# Side-chain chemistry of a minibinder against a Nitrososphaerota response regulator

The site on this response regulator from Nitrososphaerota posed a problem of mixed chemistry. Aromatic and aliphatic side chains lay among acidic ones, on a helical face bordered by loops with exposed backbone groups. A binder had to cover the nonpolar surface while accommodating polar groups that would otherwise be solvated by water. All structures and outcomes described here were computed, and none was measured.

Target sequence: MINSRILLVDDDIQFLEATEYMLRYENYDVITAKNGEEAIKKYKESKPDIVLMDLKMPVMNGYEAFFKIKKENPDAKIVFTSAYTINNEEFEKAKKTGLFGLLTKPFDLNELNSIIESKN

Starting binder sequence: MSREIIRRIFQAIRELYFLARQGGLPEYLEEVREFYKEFKDLAETDPGEEFYERALERLEELIEKVRRLAQ

The two are predicted to dock like this:
């Protein structure tokens, strides 16, 4: 099976590293970024199949990074990850701009696999 | 069976990091980090299923402790 390339973006380094290891154990090709600016750079360099993007990050948050990536890459598949349920104008704008999905932290492999295997 | 236990261990470790950070419990962040480092080192020795089962039990106990402290 060809494994998806995942860009994993989270400023919580310990959670990021544990998540990266888990995904690599499942044979995903994983690239990591620790903020939105790094995520934009890594996206251009690696052209990942999907981005898992934390929303609350210093320097550049996940909404800012999402819109910047989508501006240059309209087909980018970006999934937000968040500690809580979200219902605000910025999230609604992201959905209208083509947000691929949302996962609540700490999401498990079944939740992630459902999104990755979904073509919607 | 052992792959499912390993997946549950990774999920427990990730949940612990999340709970300790949300609860402002930095000593437990360090405890989880040390447990995870030791777990990775020992897991490379191919230690058998009992090792993974005990690791998961210890993580689940720590999750309950951290949940109570994070209230």
């Amino acid at each position: 099976m060809i494994n998806s390339r995942i860009l994993l973006v989270d400023d919580d380094i310990q959670f990021l590293e544990a998540t990266e290891y888990m995904l690599r154990y499942e044979n995903y090709d994983v690239i990591t970024a620790k903020n939105g600016e790094e995520a934009i750079k890594k996206y251009k360099e690696s052209k990942p199949d999907i981005v898992l993007m934390d929303l609350k990050m210093p320097v550049m948050n996940g909404y800012e990074a999402f819109f910047k990536i989508k501006k240059e890459n309209p087909d980018a598949k970006i999934v937000f990850t968040s500690a809580y349920t979200i219902n605000n104008e910025e999230f609604e704008k992201a959905k209208k701009t083509g947000l691929f999905g949302l996962l609540t932290k700490p999401f498990d492999l079944n939740e992630l696999n459902s999104i990755i295997e979904s073509k919607n | 069976m052992s792959r499912e236990i390993i997946r549950r261990i990774f999920q427990a470790i990730r949940e612990l990091y999340f709970l300790a950070r949300q609860g402002g419990l930095p000593e437990y962040l360090e405890e989880v980090r040390e447990f995870y480092k030791e777990f990775k080192d020992l897991a490379e020795t191919d230690p058998g299923e009992e090792f993974y089962e005990r690791a998961l039990e210890r993580l689940e106990e720590l999750i309950e402790k951290v949940r109570r402290l994070a209230q």

The 71-residue binder laid its first helix across the site, with the second alongside. Each candidate was made from, and compared with, the best design so far, called the working design. Edits always refer to binder positions.

## 1. R14Q

Binder R14, in the first helix, lay against target F15, A18, T19 and M22 and formed hydrogen bonds to T19 and the F107 backbone. With glutamine there, predicted binding was reduced, and the candidate could not be placed reliably. The shorter, neutral side chain probably could not both cover the nonpolar patch and reach those acceptors.

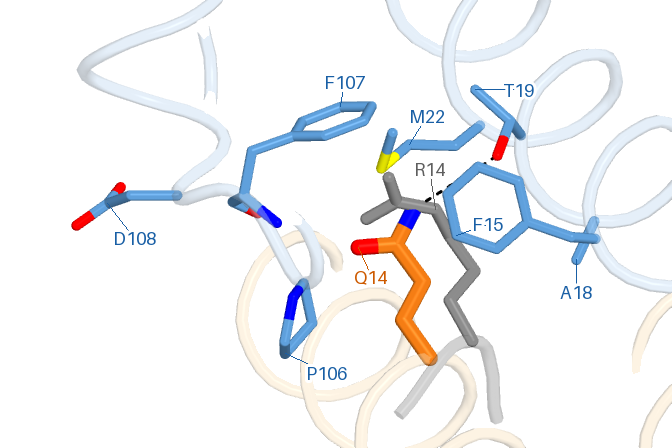
Binder edit R14Q near target F15, A18, T19, M22 and F107, with the old side chain gray, the new one orange and target residues blue. Only one of the repeated predictions is pictured each time, with dashes for its possible hydrogen bonds; the description keeps to bonds found in a majority of the models.

## 2. E15I

The neighboring binder residue, E15, rested on target loop residue P106. Isoleucine left predicted binding essentially unchanged and was not retained. It only grazed the proline, which suggested that neither the charge nor close contact mattered much here.

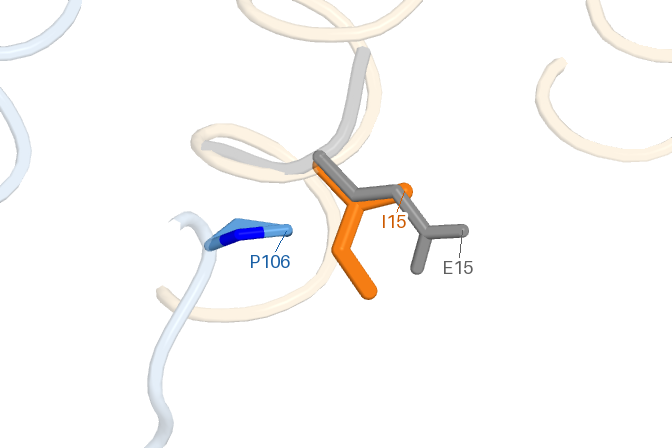
Binder edit E15I beside target P106.

## 3. I6E + R21I

These edits lay toward opposite ends of the first helix. Binder I6 contacted target Y25, while binder R21 formed a salt bridge with target D12 and a hydrogen bond to target Q14. The pair reduced predicted binding and gave no dependable pose. Either a new charge beside an aromatic ring or the lost ion pair could have been responsible.

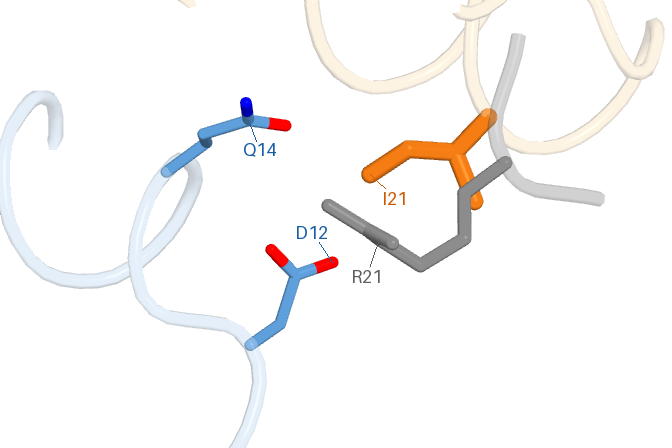
Binder edit R21I beside target D12 and Q14.

## 4. R21L

This candidate changed only the binder arginine that engaged target D12 and Q14. Predicted binding was again reduced, with the binder's position uncertain. Leucine, like isoleucine, offers neither a charge nor a side-chain hydrogen-bond donor, so the acidic loop appeared to need what arginine supplied.

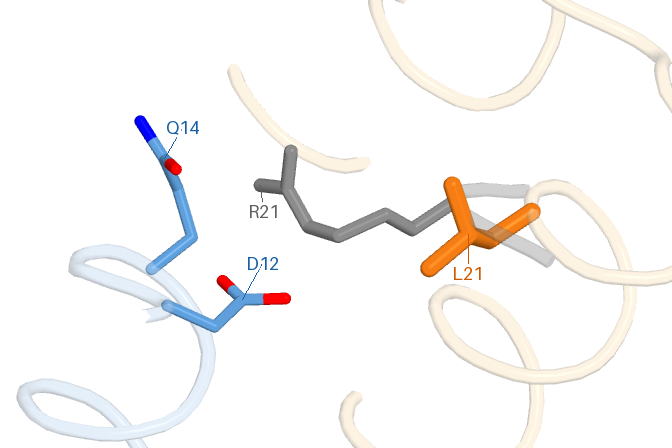
Binder edit R21L beside target D12 and Q14.

## 5. K40E

Binder K40, in the second helix, leaned on target Y21. Reversing its charge made little difference to predicted binding, and lysine was kept. Glutamate met the same ring, so the contact probably depended on the methylene groups common to both residues.

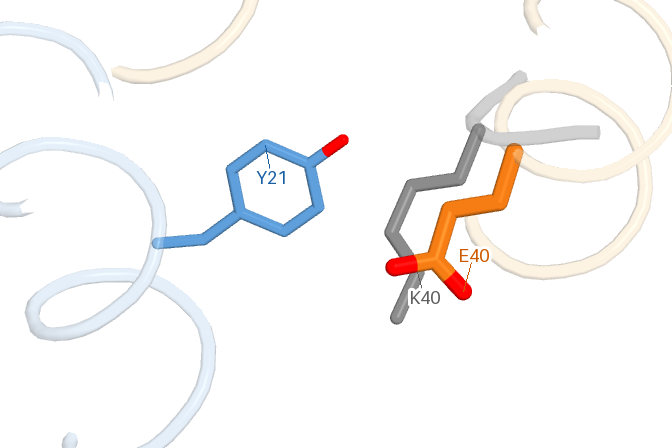
Binder edit K40E beside target Y21.

## 6. R3K

Near the binder's N terminus, R3 formed a salt bridge with target E26. Predicted binding was about the same with lysine, and the edit was set aside. The new residue lost the bridge and merely brushed target Y25. This peripheral ion pair may have been dispensable because binder R7 also paired with E26.

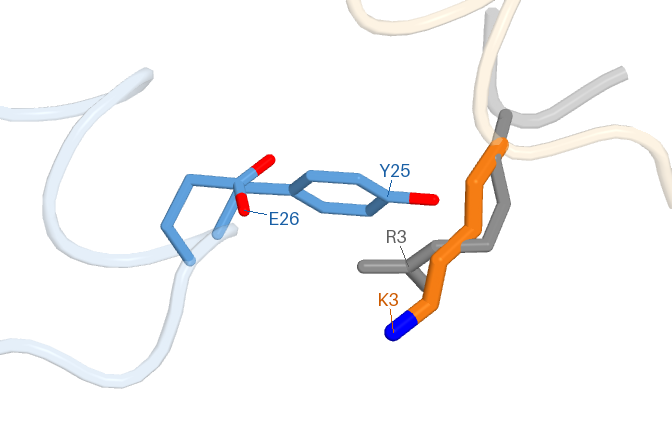
Binder edit R3K near target Y25 and E26.

## 7. Q22N + R33I

Binder Q22, in the first helix, made marginal contact with target A83, as did binder R33, in the second, with target Q14. Together the edits improved predicted binding, and the candidate became the working design.

The asparagine had no persistent target contact, whereas the isoleucine settled against target Q14. Binder Y17 gained a hydrogen bond to target D12 while leaving target A18, and binder R14 reached target P106. A compact hydrophobic residue may have fitted the glutamine better than a flexible arginine, although neither edit was tested alone.

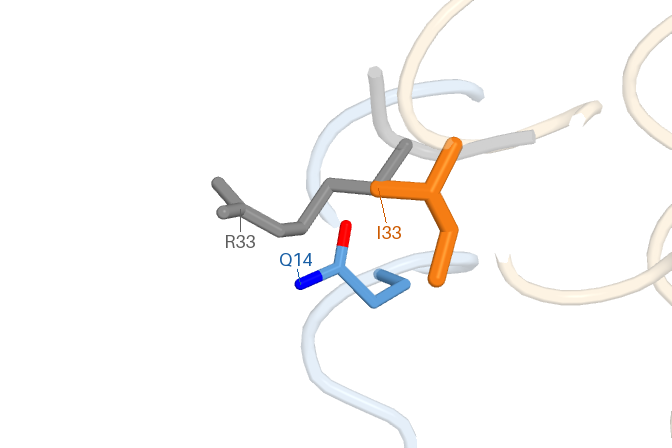
Binder edit R33I beside target Q14.

## 8. F10L + K40G

Binder F10, in the first helix, lay among target Y21, M22 and Y25, and binder K40 also touched Y21. Predicted binding was largely unchanged, so the working design stood. Leucine reached the same residues as phenylalanine, suggesting that this patch did not require an aromatic partner. Glycine gave up the contact with target Y21, as did binder Y36, while binder R3 gained a hydrogen bond to the target's Y25 backbone.

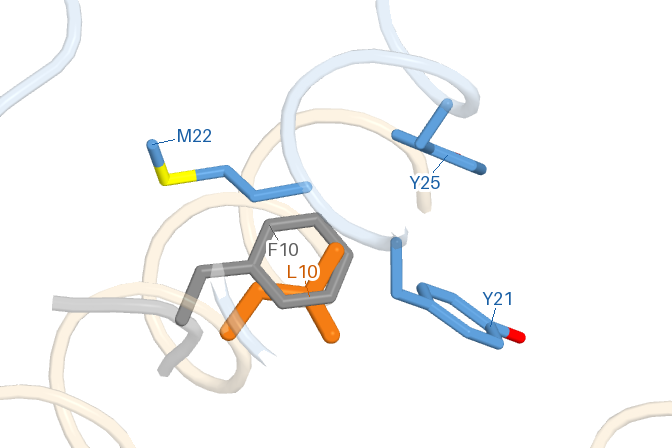
Binder edit F10L among target Y21, M22 and Y25.

## 9. R21Y + I33L

In the working design, binder R21 paired with target D12 and binder I33 lay against target Q14. Replacing both greatly reduced predicted binding and left no credible pose. Tyrosine can donate a hydrogen bond but carries no positive charge, so the result agreed with the earlier replacements of this arginine. The leucine's share could not be separated.

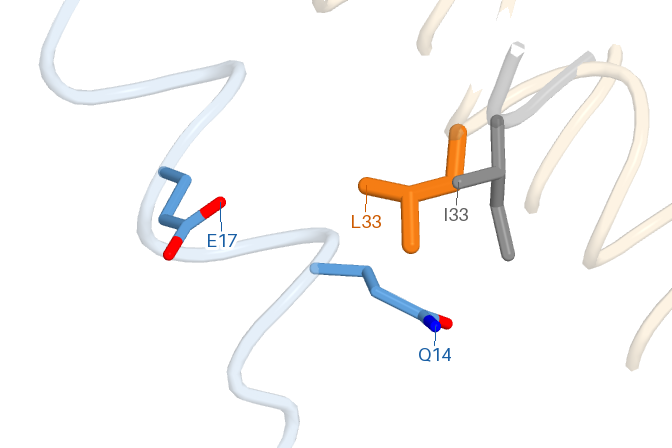
Binder edit I33L near target Q14 and E17.

## 10. I6L + F18Y

Binder I6 touched target Y25, and binder F18, farther along the first helix, faced target loop residues A83 and K105. Though both edits were conservative, predicted binding was sharply reduced, and the complex could not be modelled with confidence. The added hydroxyl may have been crowded or left without a partner, but the altered branching at position 6 could also have contributed.

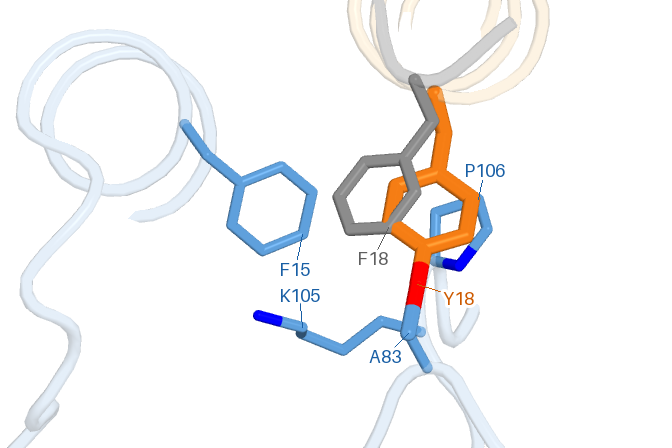
Binder edit F18Y near target F15, A83, K105 and P106.

## 11. Y17F

Binder Y17, in the first helix, formed a hydrogen bond to target D12 and contacted target Q14 and F15. Removing its hydroxyl improved predicted binding, and the edit was carried forward. The phenylalanine lay on target Q14 and A18, and binder Y36 gained contact with target E17. The hydrogen bond may not have repaid the cost of desolvating the hydroxyl, or may have held the ring away from a better position over the alanine.

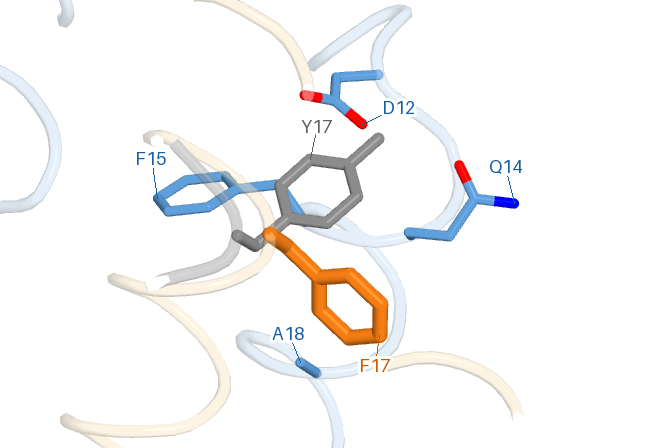
Binder edit Y17F near target D12, Q14, F15 and A18.

## 12. A43V

Binder A43, in the second helix, had no consistent contact with the target. Valine improved predicted binding and joined the working design. It reached target Y25, and binder Y36 acquired a hydrogen bond to the target's E17 backbone. The extra methyl groups plausibly extended the nonpolar interface at its edge.

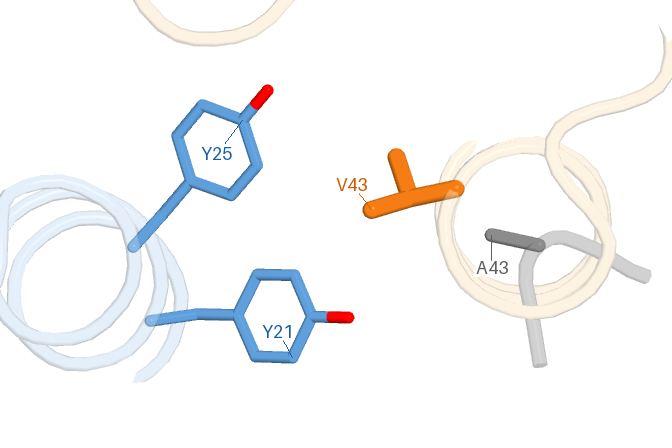
Binder edit A43V near target Y21 and Y25.

## 13. F10M + Y36F

Binder F10 occupied the patch formed by target Y21, M22 and Y25. Binder Y36, in the second helix, touched target A18 and donated a hydrogen bond to the E17 backbone. Predicted binding was improved by the pair, and both edits were adopted.

Methionine kept the same partners, while the new phenylalanine contacted target E17, A18 and Y21. Binder F18 gained target F15, although binder V43 lost target Y25. A flexible chain and a ring freed of its hydroxyl may have fitted the helical face more closely, but their separate effects were unknown.

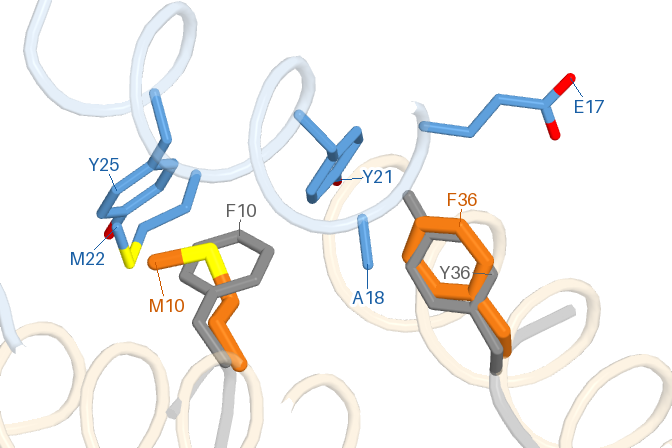
Binder edits F10M + Y36F against target E17, A18, Y21, M22 and Y25.

## 14. A20I + L29R

Binder A20, in the first helix, made no sustained target contact, while binder L29, in the second, rested on target Q14. This candidate improved predicted binding and replaced the working design. The contacts did not explain the gain, since the isoleucine stayed clear of the target and the arginine only skimmed Q14. An effect on the binder's own fold or surface was possible.

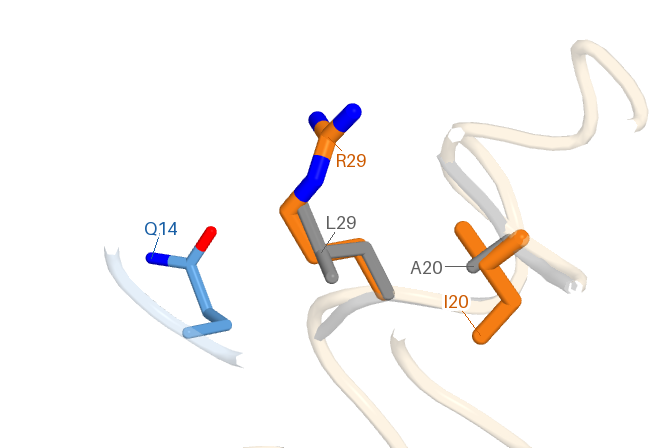
Binder edits A20I + L29R, with target Q14.

## 15. I13F

Binder I13, in the first helix, was only just in contact with target A18. The larger phenylalanine had no clear effect on predicted binding and was not kept. It found no lasting target partner, so its bulk apparently added little to the interface. Elsewhere, binder Q11 gained a hydrogen bond to the target's F107 backbone, and binder F36 lost target E17.

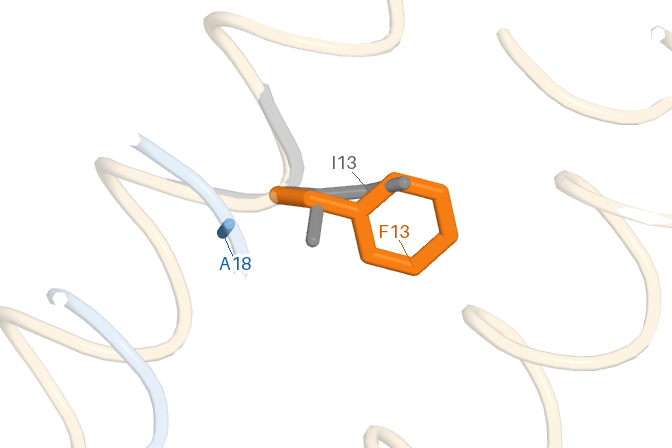
Binder edit I13F near target A18.

## 16. F18L

Binder F18 now contacted target F15, A83, K105 and P106. With leucine, predicted binding remained about level, and the working design kept its phenylalanine. Leucine retained these partners except A83, and binder R14 regained contact with target P106. Nonpolar bulk thus seemed sufficient here, without an aromatic ring.

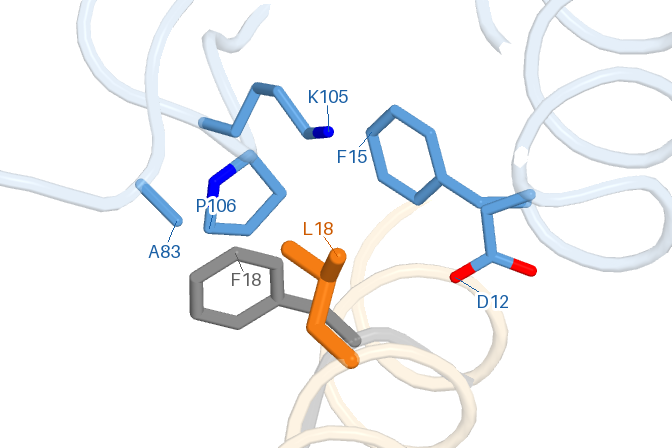
Binder edit F18L near target D12, F15, A83, K105 and P106.

## 17. I6W + R14M

Binder I6 lay on target Y25, and binder R14 still combined nonpolar contacts with hydrogen bonds to target T19 and F107. The two edits reduced predicted binding and were discarded.

Tryptophan spread over target Y21, M22 and Y25, while binder M10 lost Y25. The new methionine touched target F15, A18, T19 and L109 but made neither hydrogen bond, and binder Q11 shifted its backbone partner from target P106 to F107. As with R14Q, losing the guanidinium group was a likely cause, though the tryptophan may also have disturbed the fit.

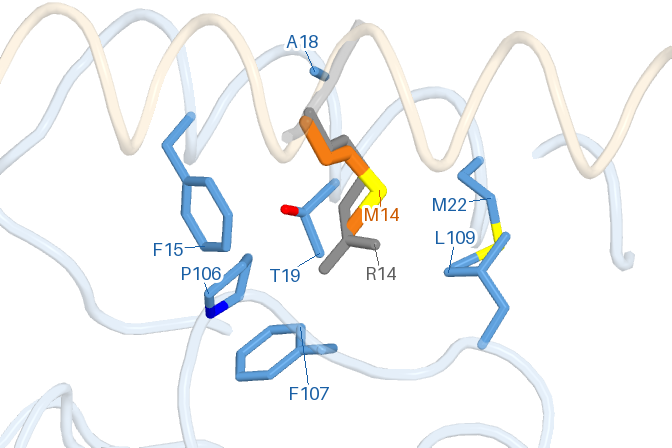
Binder edit R14M among target F15, A18, T19, M22, P106, F107 and L109.

## 18. Q11M + F36I

Binder Q11, in the first helix, formed a hydrogen bond to the target's P106 backbone and touched D108. Binder F36 covered target E17, A18 and Y21. Predicted binding was severely reduced, no trustworthy pose emerged, and the candidate was dropped. Methionine could not replace the amide as a donor, and isoleucine probably covered less of the helix, so either loss might have accounted for the result.

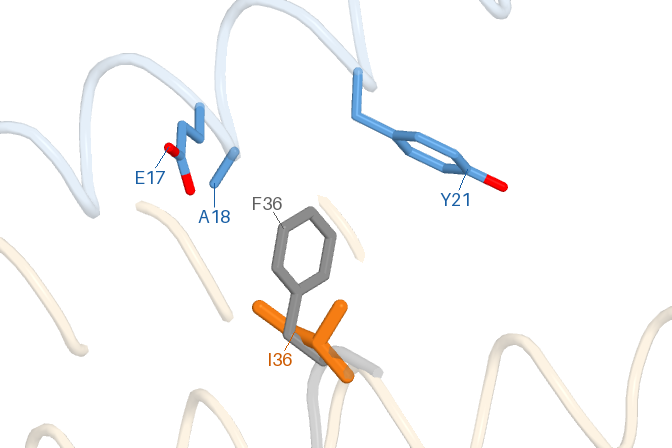
Binder edit F36I near target E17, A18 and Y21, with the candidate superimposed on the working design's pose.

## The final design and the requirements of the site

The best design was candidate 14, which carried F10M + Y17F + A20I + Q22N + L29R + R33I + Y36F + A43V. Its predicted binding was greatly improved over the start, and its interface was modelled with confidence.

Final binder sequence: MSREIIRRIMQAIRELFFLIRNGGLPEYREEVIEFFKEFKDLVETDPGEEFYERALERLEELIEKVRRLAQ

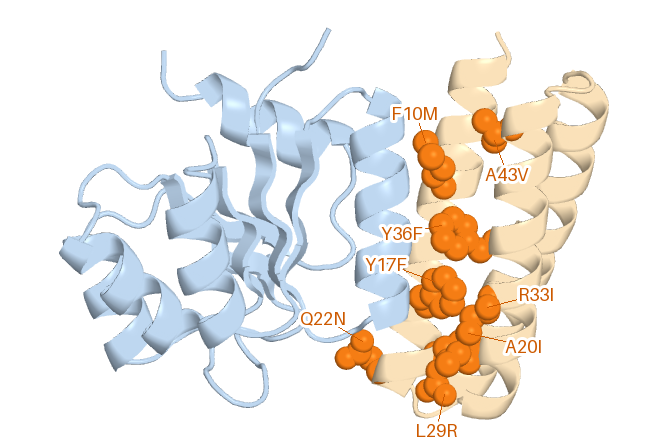
The final complex, with the target pale blue, the binder pale orange and side chains that differ from the start shown as orange spheres.

The predictions favored arginine at two binder positions. R14 covered a nonpolar patch while bonding to target T19 and the F107 backbone, and R21 paired with target D11 and D12. Every candidate that replaced either had reduced predicted binding. On weaker evidence from paired edits, they also favored keeping binder I6 against target Y25 and binder Q11 at the target's P106 backbone.

Around these anchors, the predictions favored nonpolar side chains: binder M10 among target Y21, M22 and Y25, binder F17 and F36 over target A18, binder I33 against target Q14, and phenylalanine or leucine at binder position 18. Valine was preferred to alanine at position 43, although its target contact did not persist. Binder positions 3, 13, 15 and 40 tolerated the edits tried.

The predictions argued chiefly against uncharged replacements for the anchoring arginines. They also disfavored tyrosine at binder position 17 and, less certainly, tyrosine at 18 and tyrosine or isoleucine at 36.